Side-chain replacements in a minibinder against a bacterial DUF4387 protein

The starting design was a helical minibinder of 91 residues, which laid its first two helices against a bacterial DUF4387 domain-containing protein.

Target sequence: MAKLWQVTKLIRSKNSGPFELTFDIIFKERAVYEKVRDAKLINAEWFGKTYRMKPGLVAIINYDAATAIKITIPRPVISGDIDDGDVFGGQQYGPLVDLEVPA

Starting design: ESIAEKLEKLVEKVNEIVPFFKDDDDDDDLEDLIEVLMDILEEFIEEIKGEDPEVVEELKELAAKLDDDNFESIDEVEEALEEFFEELMRR

Binder helix 1 ran from the target's Y63, A65 and A66 onto strands bearing L10, I26 and K70. Helix 2 set V36 against target I26 and paired acidic side chains with target K9, R12 and K14. All structures and effects on binding described here were computed by a predictive model, not measured in a laboratory. Each step was compared with the baseline, the best design up to that point.

1. F21->M replaced a helix 1 ring that lay against target L10, R12 and I26. The predicted effect was positive, and the variant became the baseline. M21 still touched target I26, and a backbone hydrogen bond formed with target R12. A flexible hydrophobic chain may have fitted here more easily than a rigid ring.

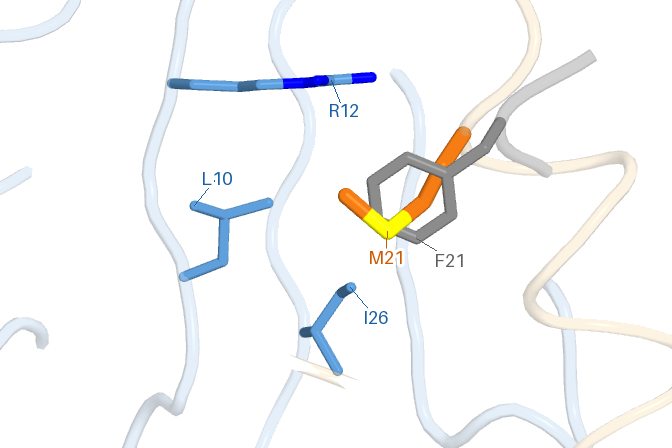
F21->M beside target L10, R12 and I26, with the old side chain gray, the new one orange and target residues blue. Here and below, any dashes link polar atoms that lie close in one sampled model; the text counts only contacts that most of the models share.

2. D23->N + D26->F + D32->N removed acids in helices 1 and 2 that formed salt bridges with target K70, K14 and R12, respectively. Predicted affinity fell, and the baseline stood. The new residues only grazed the target, suggesting that these charge pairs mattered collectively.

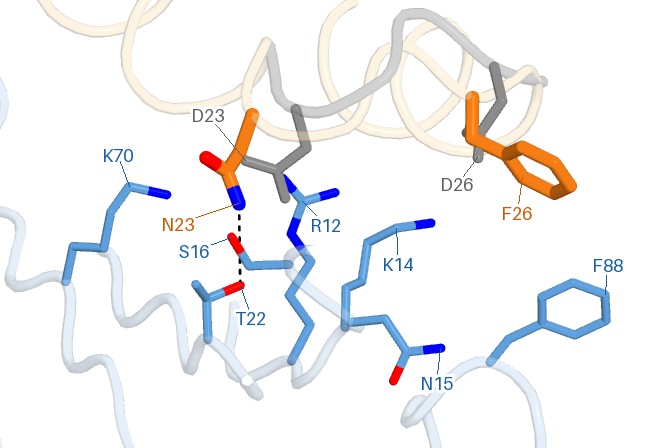
D23->N and D26->F near target R12, K14 and K70.

3. E16->Q neutralized a helix 1 residue that touched target Y63 and hydrogen-bonded to the backbone of target D64, A65 and A66. It was predicted to be harmless, but brought no gain and was not retained. Q16 kept the bonds to target A65 and A66, so the charge appeared dispensable.

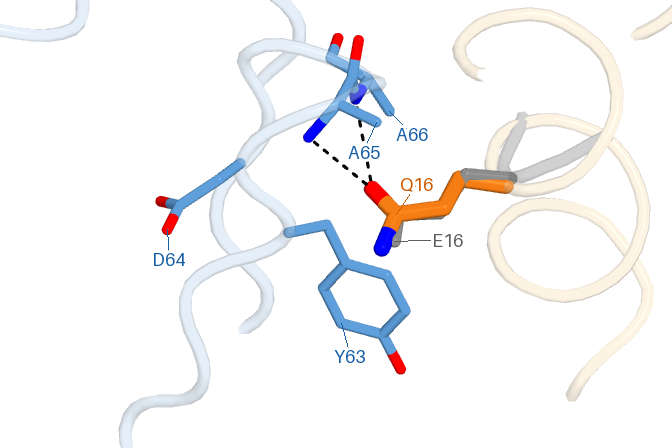
E16->Q beside target Y63, D64, A65 and A66.

4. E12->M + E16->F + I17->V altered helix 1 where E12 brushed target A65, E16 bonded to the target backbone and I17 met target I26 and A66. The variant greatly underperformed in silico and was dropped. It could not be placed reliably, perhaps partly because a phenyl ring cannot supply those hydrogen bonds.

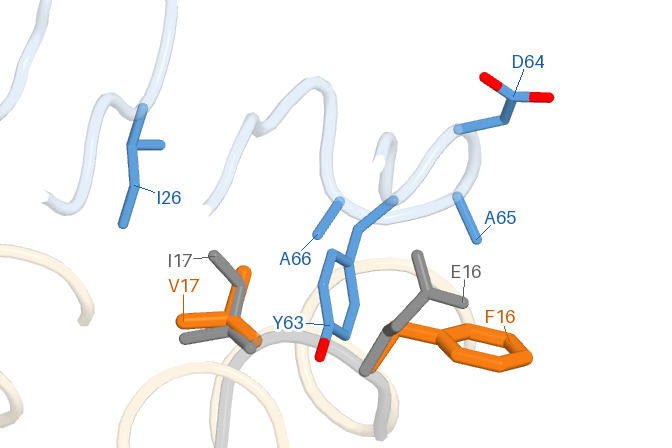
E16->F and I17->V near target I26, Y63, A65 and A66.

5. D23->N + D26->R + D29->Y replaced acids paired with target K70 (D23), K14 (D26) and both R12 and K14 (D29). The set was predicted to impair binding and was discarded. Y29 rested against its predecessor's partners without their salt bridges, N23 made only faint contact, and R26 found no stable partner. This basic patch probably favored negative charge.

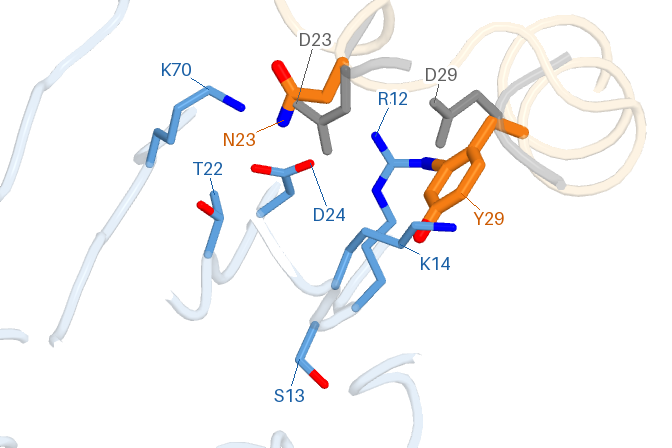
D23->N and D29->Y near target R12, K14 and K70.

6. K13->H + M21->W + D39->Q changed residues contacting target A65 and A66 (K13), R12 and I26 (M21), and K9 (D39). Predicted affinity fell sharply, leaving the baseline in place. No dependable binding arrangement emerged. Tryptophan may have been too bulky at position 21, although its effect was not isolated.

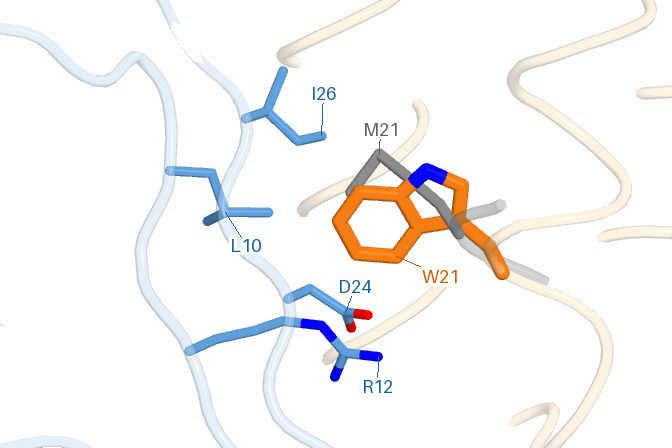
M21->W among target L10, R12, D24 and I26.

7. E16->Q + P19->Y + D39->S involved the glutamate bonded to the target backbone, a helix 1 proline without lasting contact, and a helix 2 acid paired with target K9. The combination outperformed the baseline in silico, and all three replacements were carried forward. Y19 reached target Y63, while S39 touched and hydrogen-bonded to target K9. Since E16->Q alone had been neutral, the gain plausibly came from the aromatic contact, removal of a helix-straining proline, or the serine.

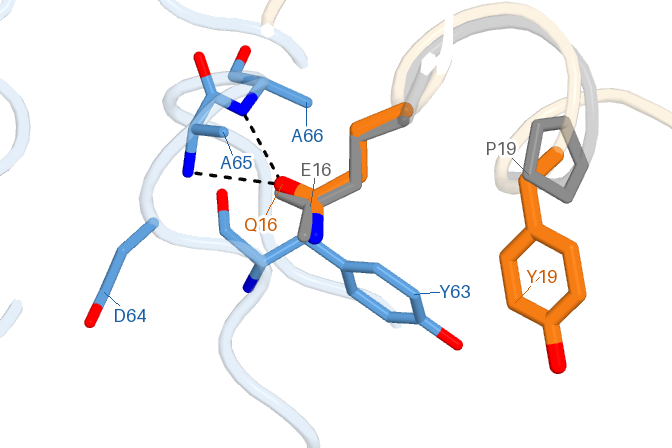
E16->Q and P19->Y beside target Y63, A65 and A66.

8. K13->R + F20->I + I40->V affected K13, beside target A65 and A66, the helix 1 ring spanning target D24, I26, Y63 and A68 to K70, and I40 in helix 2, beside target K9. Predicted affinity was essentially unchanged, and the baseline stayed. R13 hydrogen-bonded to target T67, I20 touched only target D24 and Y63, and V40 kept its partner. Either the ring was dispensable or other changes offset its loss.

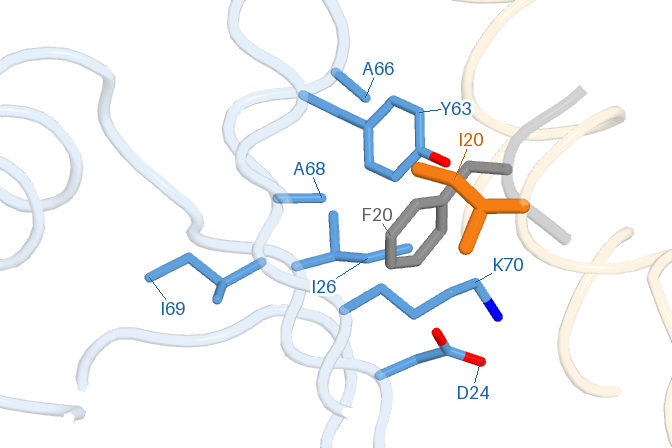
F20->I near target D24, I26, Y63 and K70.

9. F20->Q + D29->Y + I40->Y replaced that same ring, the acid bridging target R12 and K14, and the isoleucine beside target K9. The predicted effect was strongly negative, and the set was rejected. With no trustworthy placement, contacts could not explain the result, though D29->Y had also featured in the unfavorable step 5.

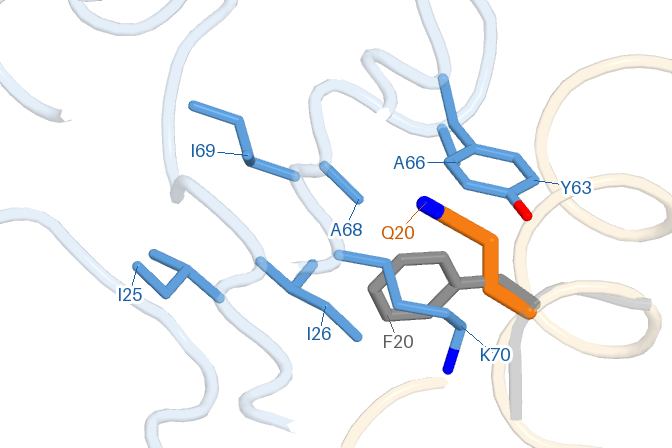
F20->Q, laid onto the earlier design's pose, near target I26, Y63 and K70.

10. F20->W enlarged the ring lying among target D24, I26, Y63 and K70. This single replacement was predicted to be very harmful and was not kept. The binder's position became uncertain, most likely because the site could not accommodate an indole.

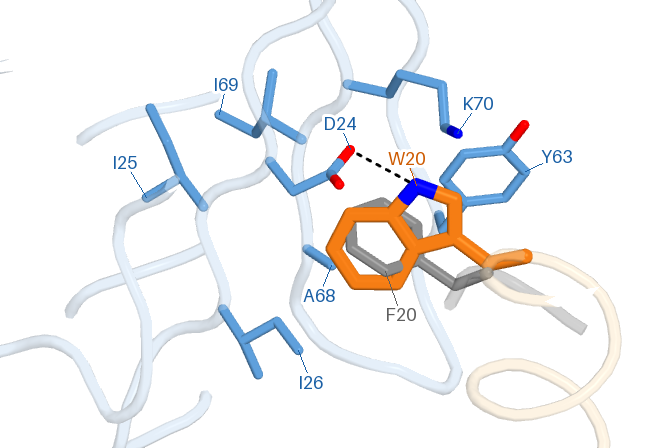
F20->W among target D24, I26, Y63 and K70.

11. K13->V + Q16->V + M21->Q changed two residues facing target A65 and A66, and the methionine on target I26. Predicted affinity fell steeply, so the baseline remained. The model gave no credible complex. Valine lacks glutamine's hydrogen-bonding amide and suits helices poorly, while Q21 would bring polarity to a hydrophobic contact; any of these could have contributed.

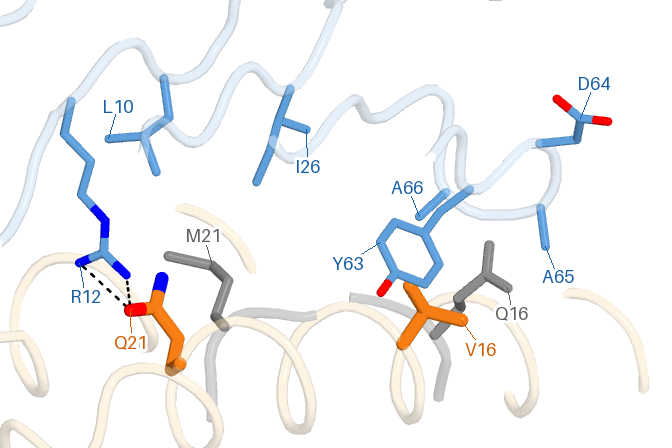
Q16->V and M21->Q near target L10, I26, A65 and A66.

12. I17->T + F20->Y + I40->V modified hydrophobic contacts with target I26 and A66 (I17), the site around target Y63 (F20), and target K9 (I40). The variant underperformed by a wide margin in silico and was set aside. Y20 hydrogen-bonded to target D24, but T17 disengaged, and binder E12 and K13 left target A65. As V40 had been tolerated in step 8, the added polarity at 17 or 20 seemed the likelier cause.

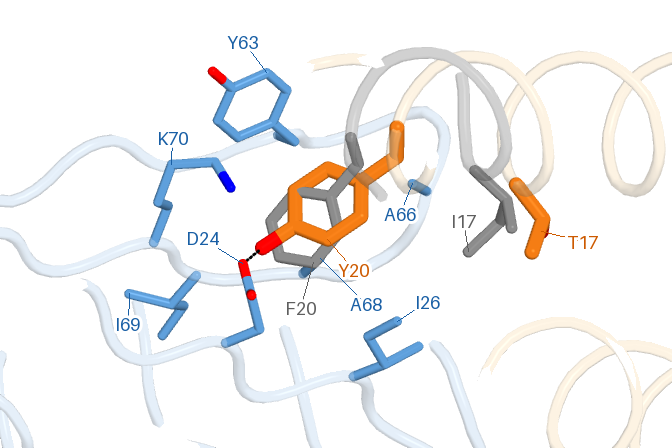
F20->Y and I17->T near target D24, I26, Y63 and A66.

13. I17->L reshaped the side chain touching target I26 and A66. The predicted effect was neutral, and isoleucine stayed. L17 met the same residues more lightly, while Q16 gained a hydrogen bond to the backbone of target D64. Hydrophobicity may have mattered more here than exact branching.

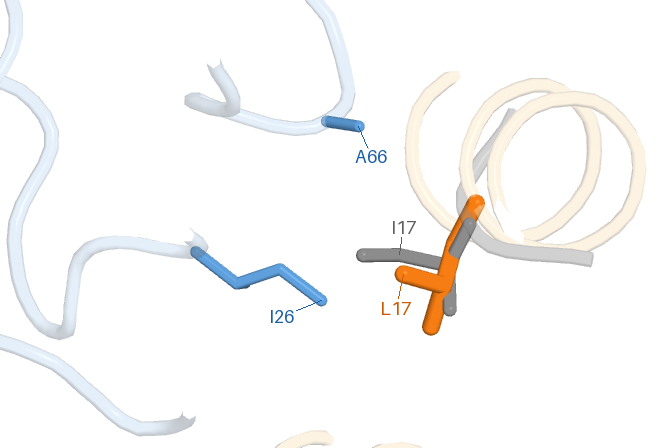
I17->L beside target I26 and A66.

14. Q16->V + F20->E + D23->Q replaced the amide bonded to target A65 and A66, the ring beside target Y63, and an acid by then paired with target K14. Together they were predicted to impair binding severely and were discarded. V16 made no hydrogen bonds to the target, and Q23 no salt bridge. E20 paired with target K70 but lay near target D24, where repulsion may have added to these losses.

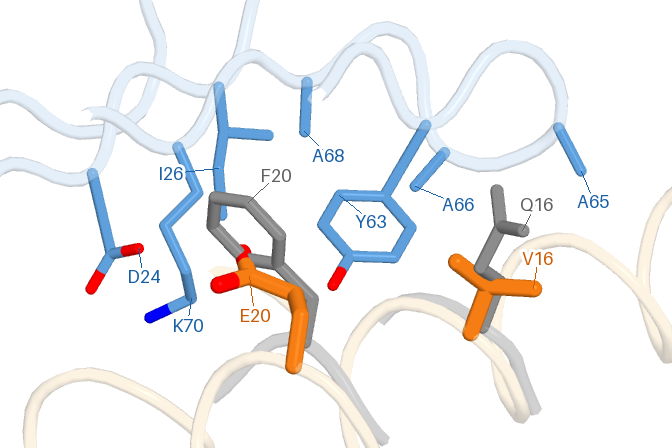
F20->E and Q16->V near target D24, Y63, A66 and K70.

15. M21->F + V36->W + S39->D restored two starting residues, at contacts with target I26 and K9, and enlarged the valine on target L10 and I26. The predicted effect was strongly negative, and none was adopted. W36 met target I26 and A66, while binder I17 lost the former and K13 and Q16 the latter. F21 and D39 made only marginal contact. The indole may have wedged helix 1 away, though the reversions could also have contributed.

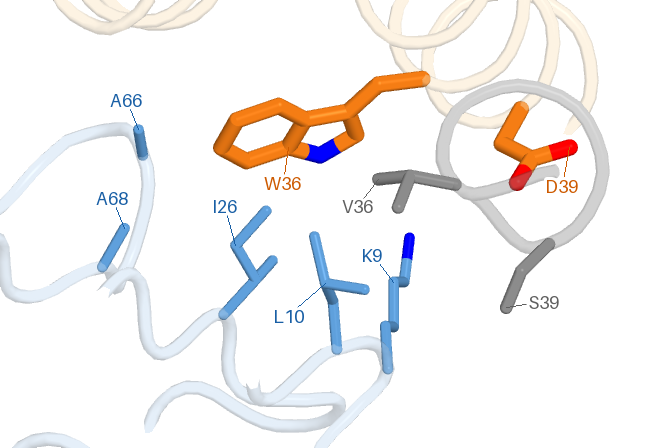
V36->W and S39->D near target K9, L10, I26 and A66.

16. F20->V + E43->D + A63->T changed the ring between target Y63 and K70, a helix 2 acid paired with target K9, and a helix 3 alanine without persistent target contact. Predicted affinity rose, and all three entered the baseline. V20 retained contact with target Y63 and the backbone hydrogen bond to target K70, D43 kept the salt bridge, and binder T63 remained unengaged. The contacts did not explain the gain, and no single replacement could be credited.

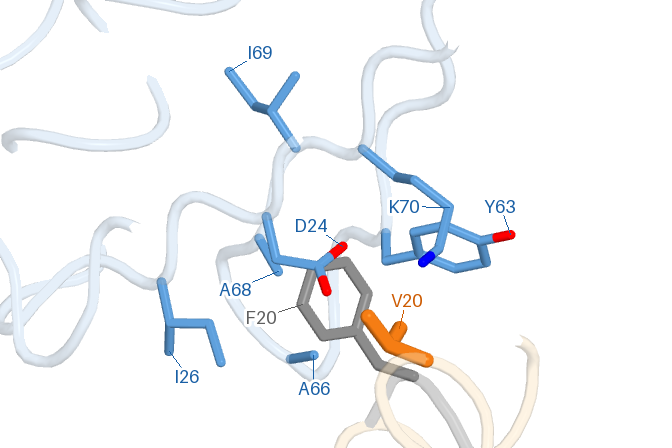
F20->V near target D24, I26, Y63 and K70.

The best design overall came from step 16 and carried E16->Q + P19->Y + F20->V + F21->M + D39->S + E43->D + A63->T. It far outperformed the starting design in silico, with a confidently predicted interface.

Final design: ESIAEKLEKLVEKVNQIVYVMKDDDDDDDLEDLIEVLMSILEDFIEEIKGEDPEVVEELKELTAKLDDDNFESIDEVEEALEEFFEELMRR

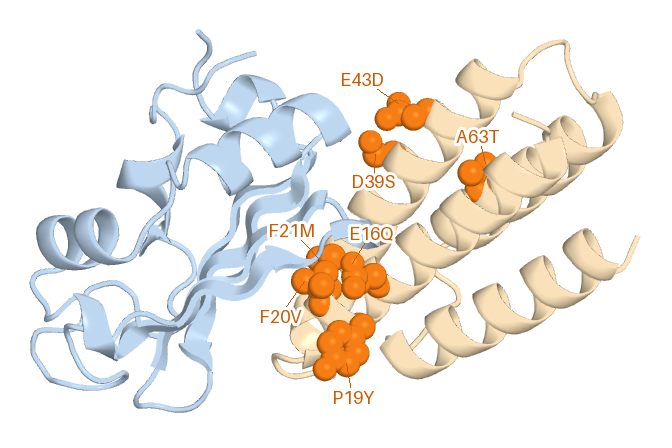
The final complex, with the target pale blue, the binder pale orange and side chains differing from the start as orange spheres.

Overall, the predictions favored a binder that covered target L10, I26 and A66 with moderately sized hydrophobic side chains: isoleucine or leucine at 17, methionine at 21 and valine at 36. They also favored glutamine or glutamate at 16, bonded to the backbone of target A65 and A66, and the best combination placed Y19 and V20 against target Y63. Around this center, the preferred designs kept acids at 29 and 32 for the patch formed by target R12 and K14, and met target K9 with serine at 39 and an acid at 43. The clearest thing to avoid was tryptophan at 20. Combined replacements also argued, less directly, against tryptophan at 21 or 36, polar side chains at 17, 20 or 21, hydrophobic ones at 16, and removing several acids opposite the target's basic residues.